Engineer: The target is methylated-DNA--protein-cysteine methyltransferase from Sordariomycetes: MTVTKSTSTIPSRSIPLPSPLQTSARGTPFERSVWALTCQIPPGSFSTYAILAARLKSSPRAVGNALRRNPFAPAVPCHRVVATGGTLGGFKGKIARRDGEGITLQEKRTLLRKEGVKFDAVSGKVLGTPFTAFV

The starting antibody Fv is: VH: EVQLQQSGPELVKPGASVKMSCKASGYTFTDYKIHWVKQKPGQGLEWIGYIDPDNGNTKYNEKFKGKATLTSDKSSSTAYMELSSLASEDSAVYYCARERGEYSIYYWGQGTLVTVSA VL: NIMMTQSPSSLAVSAGEKVTMSCKSSQSLYNSKFLLDLLAWYQQKPGQSPKLLIYWGSFRASGVPDRFTGSGSGTDFTLTISSVQAEDLAVYYCHQSYSGHTFGGGTKLEIK

The predicted pose of the binder on its target:
Amino acid sequence: MTVTKSTSTIPSRSIPLPSPLQTSARGTPFERSVWALTCQIPPGSFSTYAILAARLKSSPRAVGNALRRNPFAPAVPCHRVVATGGTLGGFKGKIARRDGEGITLQEKRTLLRKEGVKFDAVSGKVLGTPFTAFV
Amino acid sequence: EVQLQQSGPELVKPGASVKMSCKASGYTFTDYKIHWVKQKPGQGLEWIGYIDPDNGNTKYNEKFKGKATLTSDKSSSTAYMELSSLASEDSAVYYCARERGEYSIYYWGQGTLVTVSA
Amino acid sequence: NIMMTQSPSSLAVSAGEKVTMSCKSSQSLYNSKFLLDLLAWYQQKPGQSPKLLIYWGSFRASGVPDRFTGSGSGTDFTLTISSVQAEDLAVYYCHQSYSGHTFGGGTKLEIK
């Protein structure tokens, strides 16, 4: 299914669903900082653990751990953060996931594909330039 | 891993109140909302409301406002529902259920049977 | 106050047959921010709690066999079981979470 991204092209702007970061106090201050940055990545784009980590003066591993603990998928779009070089797994293509935590690699791949992110057919890596326009 | 263990069956008289429990394990209790769902014998599912254990915020189906009260206890990882002024139409199985991410009710308790009988 | 209508209310099929059942909502369940339909399907076998089959329109929950497929978008949704098995005897409910929460009336599947 192809969906046209829009900045509210609908004549009557519907009331947006509230952001879970606005209505919940879940997460440590660091986790919430990671999740807030993640919310800035638009659909069809992706960023990297390293880019978020550099912005937060932290490590890619710490960012990955915070994203794994995201209880708000897909509203906090942790699927839009990938490893440098485009692999979907957390650290070096591996994510430790338990039922009830975060999203699966299958969910991540599917959500990115639905948003129009392209993948290399052979390597399975995401293609394109990472989003960096964080405010 | 994620489990929601509900309290046992209740046999109660009309006009009384009942408070049932839903003990959560296998995850961080405050990370996810707990929903409650009613099912009368041989009938479908009816959403009652949810509680966010992180801050105590609730949302109710309008039909159940004044009938159901949702609370939680972080220290015991337990959500509660109290039904007041019980009548025969309140006889049902009541489920608690947890979200996984937003907008998907994923894990269900085994249900608590409430029977209202004179 | 989104209404959810399921059809048929019941059906009976032989094992191995393909089954489709419909769920229609009174308004679109498509969320343009997430690019997802906020529609789920639940299976309830006799005497059991509901079990999530499909969420976000078409995502299969963990442990759900490939024969279960959710499809459709907007206001019209279909659950398909490609080759029904005896253990699929259940009532199937759709559910919306776009605005509040509403379950459909259910479709009872019987195996001949």
């Amino acid at each position: 299914m192809t969906v046209t991204k829009s900045t509210s092209t609908i004549p009557s702007r519907s009331i947006p669903l509230p952001s879970p970061l606005q209505t919940s106090a879940r997460g440590t201050p660091f986790e919430r900082s990671v999740w807030a940055l993640t919310c800035q990545i638009p659909p069809g784009s992706f960023s990297t653990y390293a880019i978020l980590a550099a912005r937060l003066k932290s490590s890619p591993r710490a960012v990955g751990n915070a994203l794994r603990r995201n209880p708000f998928a897909p509203a906090v779009p942790c699927h839009r953060v990938v490893a440098t070089g485009g692999t979907l797994g957390g650290f070096k293509g591996k994510i430790a996931r338990r039922d009830g935590e975060g999203i699966t690699l299958q969910e991540k791949r599917t959500l990115l594909r639905k948003e129009g992110v392209k993948f290399d057919a052979v390597s399975g890596k995401v293609l394109g330039t990472p989003f960096t326009a964080f405010v | 891993e994620v489990q929601l263990q509900q309290s046992g069956p209740e046999l109660v008289k009309p006009g009384a109140s009942v408070k049932m429990s839903c003990k959560a394990s296998g995850y961080t209790f405050t990370d996810y909302k707990i929903h409650w769902v009613k099912q009368k014998p041989g009938q479908g599912l009816e959403w009652i409301g949810y509680i966010d254990p992180d801050n105590g915020n609730t949302k109710y189906n309008e039909k159940f406002k004044g009938k159901a009260t949702l609370t939680s206890d972080k220290s015991s990882s337990t959500a509660y529902m109290e039904l007041s002024s019980l009548a025969s139409e309140d006889s049902a199985v009541y489920y608690c259920a947890r979200e996984r991410g937003e907008y998907s009710i994923y894990y269900w308790g085994q249900g608590t049977l409430v029977t209202v009988s004179a | 106050n989104i209404m959810m209508t399921q059809s048929p209310s019941s059906l009976a099929v032989s094992a191995g047959e393909k089954v489709t059942m419909s769920c229609k909502s009174s308004q679109s369940l498509y969320n343009s921010k997430f690019l997802l339909d906020l529609l789920a399907w639940y299976q309830q076998k006799p005497g059991q709690s509901p079990k999530l089959l499909i969420y976000w329109g078409s995502f299969r929950a963990s442990g759900v066999p490939d024969r279960f497929t959710g499809s459709g978008s907007g206001t019209d949704f279909t659950l398909t079981i490609s080759s029904v098995q005896a253990e699929d005897l259940a009532v199937y409910y759709c559910h919306q979470s776009y605005s509040g929460h509403t379950f459909g009336g259910g479709t009872k599947l019987e195996i001949k």

Analyst: All structures and effects on binding discussed here are computed, not measured.

Engineer: Numbering each chain sequentially, with H: and L: for the binder's heavy and light chains and no prefix for the target, how would H:Tyr32Phe with L:Trp56Ile fare?

Analyst: Likely far worse than the starting design, our reference. There, H:Tyr32 rests on Pro71 and hydrogen-bonds to the Gly100 backbone, while L:Trp56 covers Ala73 and Pro74. The variant has no reliable pose. Losing the hydroxyl or the broad indole ring could matter, but their effects cannot be separated.

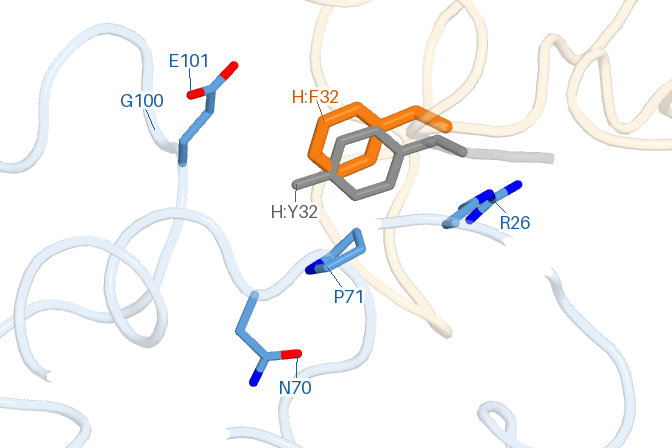
H:Tyr32Phe near Pro71 and Gly100, with the old side chain gray, the new one orange and target residues blue. Here and below, any dashes link polar atoms that lie close in one sampled model; some don't hold up in repeat predictions, and the text doesn't count them.

Engineer: How would you classify the variant with H:Glu102Phe, L:Trp56Tyr and L:Phe59Lys?

Analyst: Strongly affinity-reducing, by prediction. In the reference, H:Glu102 touches Phe72 and shares a backbone hydrogen bond with Ala73, and L:Phe59 lies along the helix at Glu107, Thr110, Leu111 and Lys114. A lysine there might repel Lys114, but the variant's placement is too uncertain to tell.

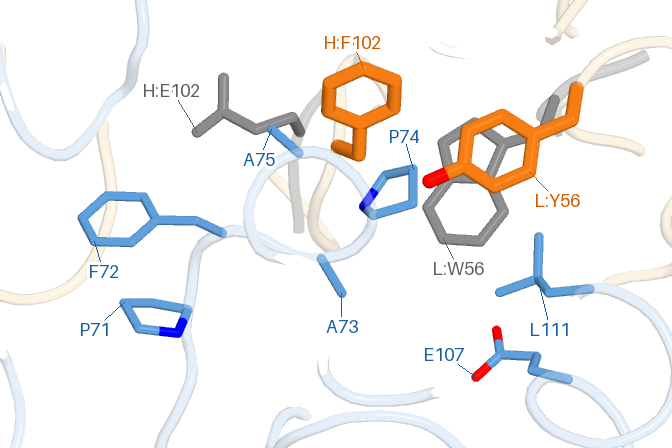
H:Glu102Phe and L:Trp56Tyr overlaid on the reference pose, near Phe72, Ala73 and Pro74.

Engineer: Would you expect L:Trp56Tyr alone to destabilise the complex?

Analyst: Yes, it is likely destabilised. No trustworthy pose shows what tyrosine touches. Since it keeps an aromatic ring, I infer that tryptophan's size or shape matters beside the nonpolar Ala73 and Pro74.

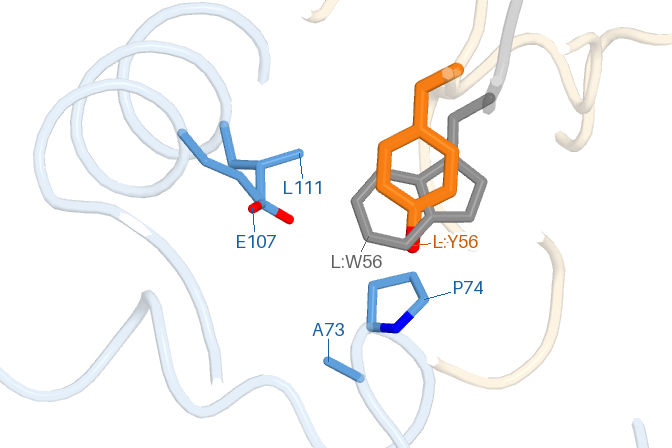
L:Trp56Tyr with Ala73, Pro74, Glu107 and Leu111.

Engineer: Would H:Tyr107Phe be a gain or a loss for binding?

Analyst: Neither is predicted. Both rings sit against Gly100, suggesting that this CDR-H3 hydroxyl contributes little. Neutral substitutions are not carried forward, so the reference stands.

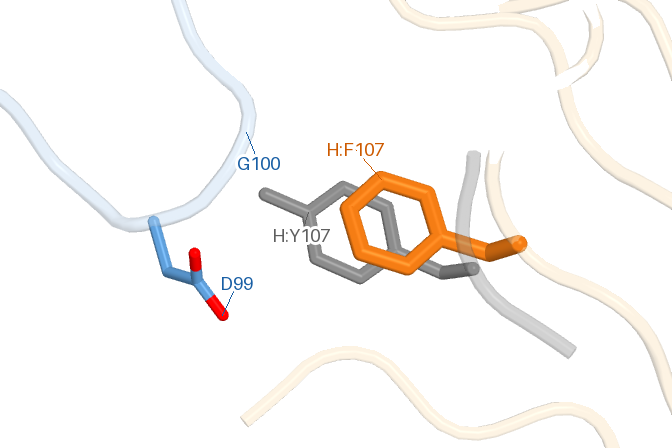
H:Tyr107Phe beside Asp99 and Gly100.

Engineer: Would L:Leu35Pro help the binder engage the target?

Analyst: No, predicted engagement seems unaffected. Proline in CDR-L1 keeps leucine's contact with Glu115 and adds Pro43. L:Phe34 also gains a backbone hydrogen bond to Arg80, and L:Trp56 reaches Leu111, but these additions bring no evident benefit.

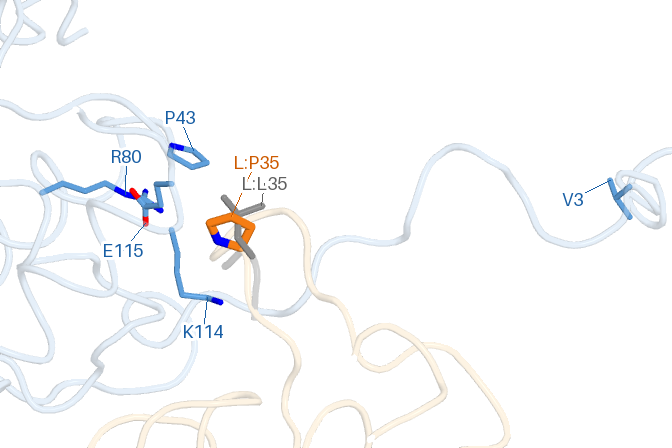
L:Leu35Pro with Pro43, Arg80, Lys114 and Glu115.

Engineer: Were the binder to carry H:Thr30Ile and L:Lys33Tyr, how would it fare?

Analyst: Likely worse than the reference. H:Thr30 bonds to Arg26 through its backbone, which isoleucine could also do, and L:Lys33 only grazes Arg80. The variant cannot be placed reliably, and the old contacts do not explain the decline.

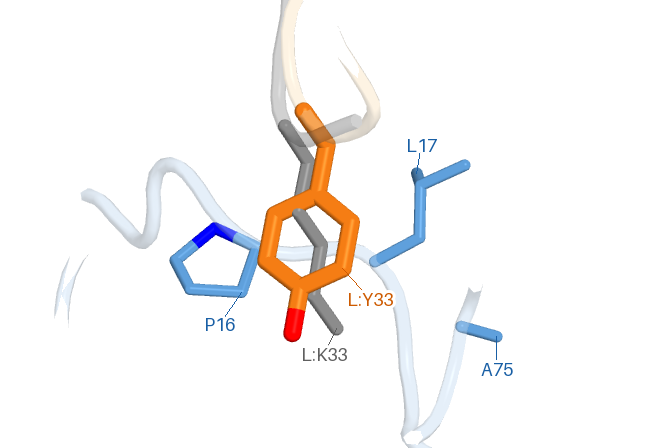
L:Lys33Tyr near Pro16, Leu17 and Ala75.

Engineer: How would you classify H:Gly26Gln, H:Lys33Arg and H:Tyr103Asp together?

Analyst: Affinity-reducing, as modelled. Neither residue at H:26 makes steady contact, H:Arg33 skims Arg26 as lysine does, and H:Asp103 loses a faint contact with Leu17. Elsewhere, H:Glu102 loses its bond to Ala73, L:Trp56 trades Ala73 for Glu107 and Leu111, and L:Phe59 leaves Leu111. The harm may therefore be indirect.

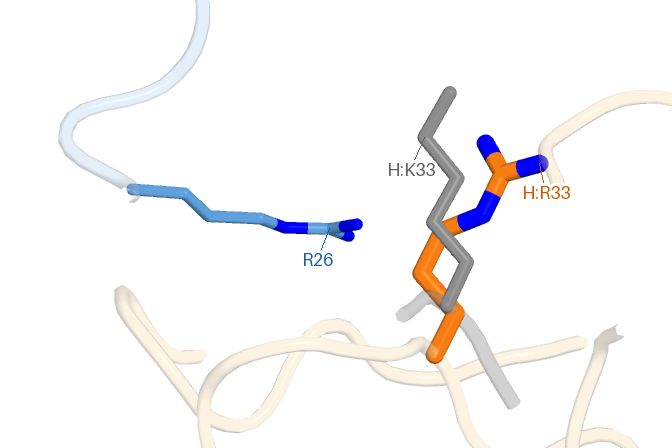
H:Lys33Arg beside Arg26.

Engineer: Would H:Gly101Leu with L:Phe59Leu be a gain or a loss?

Analyst: A predicted gain, and this variant becomes the reference. H:Gly101 hardly reaches Pro71 and Ala73, whereas leucine settles against Ile103, plausibly burying nonpolar surface. L:Leu59 keeps Glu107 and Thr110, gives up Leu111 and Lys114, and adds Gln106. L:Trp56 switches from Ala73 and Pro74 to Glu107 and Leu111. Either substitution, or both, could be responsible.

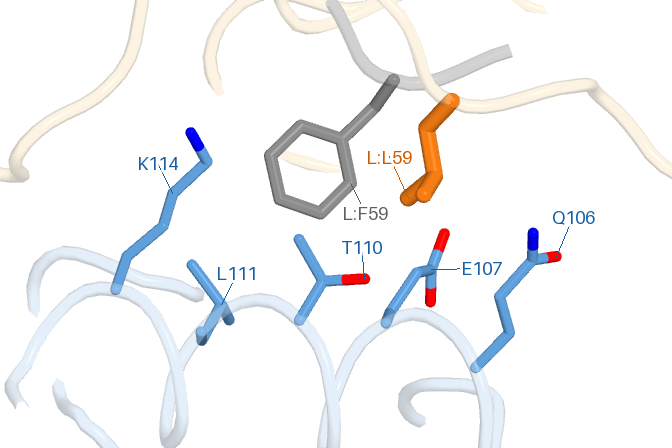
L:Phe59Leu with Gln106, Glu107, Thr110, Leu111 and Lys114.

Engineer: Would you expect H:Arg98Tyr to destabilise the complex?

Analyst: No, stability likely stays about the same, so arginine remains. It only brushes Asp99 and Gly100, while tyrosine hydrogen-bonds to the Gly100 backbone, and H:Asp54 gains a salt bridge to Arg26. New polar bonds may merely repay the cost of displacing water.

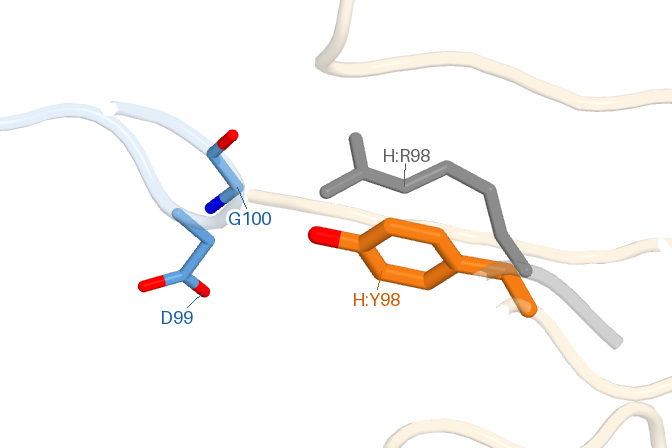
H:Arg98Tyr beside Asp99 and Gly100.

Engineer: Would H:Asp31Leu, L:Leu35Gly and L:Leu59Phe help engagement?

Analyst: No, they are expected to hinder it. H:Leu31 keeps the backbone bond to Arg26 and adds packing there, but L:Gly35 gives up leucine's packing against Lys114 and Glu115. The restored L:Phe59 exchanges Gln106 for Leu111. Removing the L:35 side chain may be costly, though the binder also shifts and no single cause is isolated.

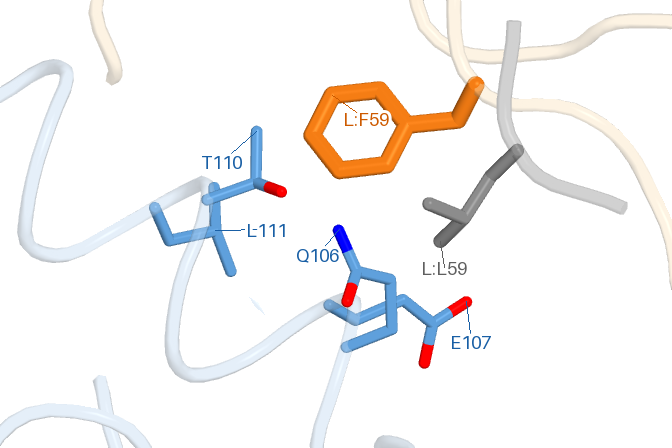
L:Leu59Phe with Gln106, Glu107, Thr110 and Leu111.

Engineer: How would a variant with H:Thr28Pro, H:Thr30Gln and L:Leu36Phe fare?

Analyst: Likely worse than the reference. H:28 still makes no lasting contact, and H:Gln30 retains the backbone bond to Arg26. L:Phe36 adds Thr110 to leucine's Leu111 and Lys114, while L:Leu35 loses Lys114 and L:Trp56 trades Glu107 for Pro74. The larger ring may crowd its neighbours, or proline may constrain CDR-H1.

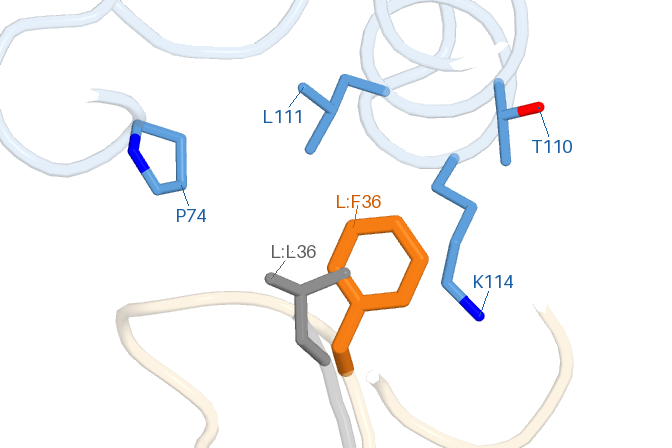
L:Leu36Phe with Pro74, Thr110, Leu111 and Lys114.

Engineer: Is H:Asp31Phe affinity-enhancing, affinity-reducing or neutral?

Analyst: Predicted to be affinity-enhancing, and it joins the reference. Aspartate's initial salt bridge to Arg69 is already absent by this stage, leaving a backbone bond to Arg26. Phenylalanine replaces that bond with packing against Arg26, Trp35, Arg69 and Pro71. H:Thr28 also gains a hydrogen bond to Arg69. The ring probably suits this patch because arginines, despite their charge, offer broad surfaces for packing, as do tryptophan and proline.

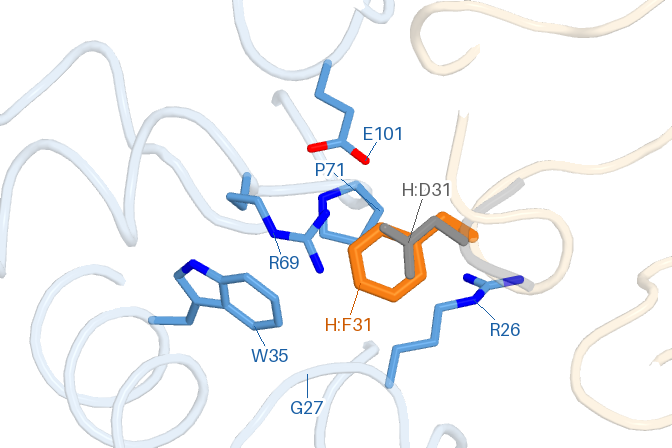
H:Asp31Phe among Arg26, Trp35, Arg69 and Pro71.

Engineer: Would H:Leu101Ile, L:Leu35Met and L:Tyr55Arg destabilise the complex?

Analyst: No, stability is likely about the same, and none is kept. H:Ile101 has only glancing contacts where leucine presses on Ile103. L:Met35 preserves contact with Lys114 and Glu115, and the framework residue L:Arg55 replaces tyrosine's hydrogen bond to Glu107 with a salt bridge. Looser packing and better charge pairing may cancel, or each may matter little.

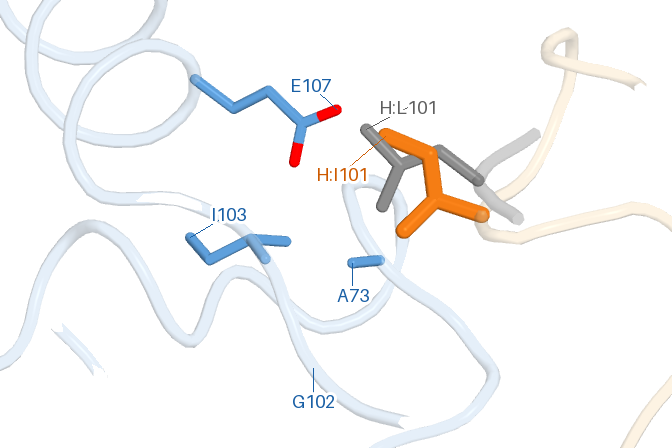
H:Leu101Ile with Ala73, Gly102, Ile103 and Glu107.

Engineer: Would H:Phe31Met, H:Tyr32Pro and L:Lys33Arg be a gain or a loss?

Analyst: A predicted loss. Methionine offers just a backbone bond to Arg26 in place of phenylalanine's packing, and proline loses tyrosine's contacts with Pro71 and Glu101. L:Arg33 makes only faint contacts, including Ala75 and Arg80, where lysine has no steady ones. The binder moves, and H:Thr28 and H:Thr30 lose their bonds to Arg69 and Arg26. Removing both CDR-H1 rings is a plausible cause.

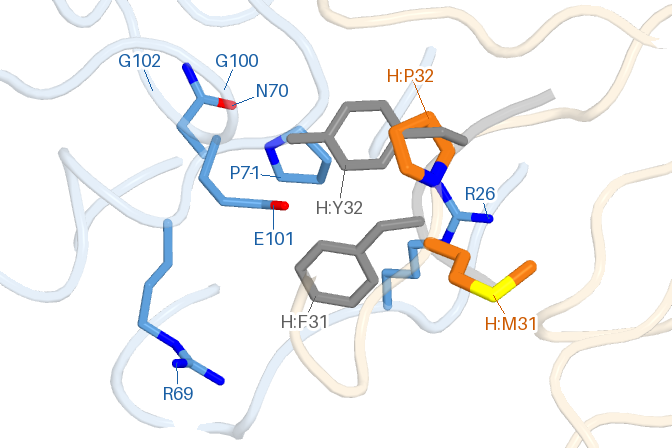
H:Phe31Met and H:Tyr32Pro near Arg26, Arg69, Pro71 and Glu101.

Engineer: Would H:Asp54Glu, H:Glu102Leu and L:Tyr55Ile help the binder engage?

Analyst: Yes, they are predicted to help, and all are kept. H:Glu54 retains aspartate's hydrogen bond to Ser24 and adds a bond to the Ala25 backbone and a salt bridge to Arg26, perhaps through its longer reach. H:Leu102 exchanges the backbone bond with Ala73 for nonpolar contact with Pro74. L:Ile55 still lies against Glu107, without tyrosine's hydrogen bond. The credit belongs to the combination.

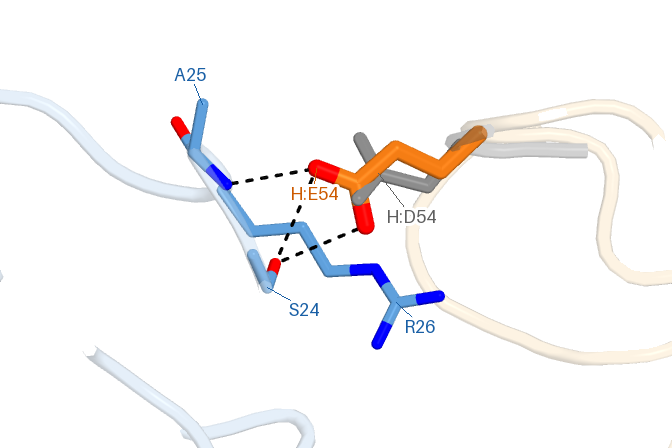
H:Asp54Glu beside Ser24, Ala25 and Arg26.

Engineer: Which design comes out best overall?

Analyst: That variant, which is predicted to bind far better than the start. It carries H:Asp31Phe, H:Asp54Glu, H:Gly101Leu, H:Glu102Leu, L:Tyr55Ile and L:Phe59Leu.

Its sequence is: VH: EVQLQQSGPELVKPGASVKMSCKASGYTFTFYKIHWVKQKPGQGLEWIGYIDPENGNTKYNEKFKGKATLTSDKSSSTAYMELSSLASEDSAVYYCARERLLYSIYYWGQGTLVTVSA VL: NIMMTQSPSSLAVSAGEKVTMSCKSSQSLYNSKFLLDLLAWYQQKPGQSPKLLIIWGSLRASGVPDRFTGSGSGTDFTLTISSVQAEDLAVYYCHQSYSGHTFGGGTKLEIK

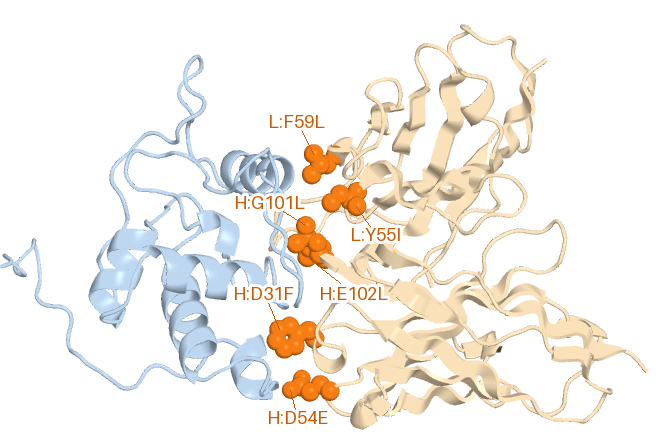
The whole final complex, with the target pale blue, the binder pale orange and side chains that differ from the start as orange spheres.

Engineer: What does this target want from a binder?

Analyst: The predictions favor an aromatic ring at H:31 against Arg26, Trp35, Arg69 and Pro71, the only improvement traced to a single substitution. Around it, H:Tyr32 covers Pro71, H:Thr28 bonds to Arg69, and the H:30 backbone and acidic side chains at H:52 and H:54 hold Arg26.

In CDR-H3, the favored design pairs H:Arg100 with Glu107 and places leucines at H:101 and H:102 against Ile103 and Pro74. The helix from Gln106 to Lys114 meets tryptophan at L:56 and aliphatic side chains at L:35, L:36, L:55 and L:59. The new leucines, isoleucine and glutamate are supported only in combinations.

The predictions argue against shrinking L:Trp56. Less certainly, because other substitutions accompany them, they disfavor replacing H:Tyr32, putting glycine at L:35 or enlarging L:36. Extra contacts alone are a poor guide, since several variants add them with no predicted benefit.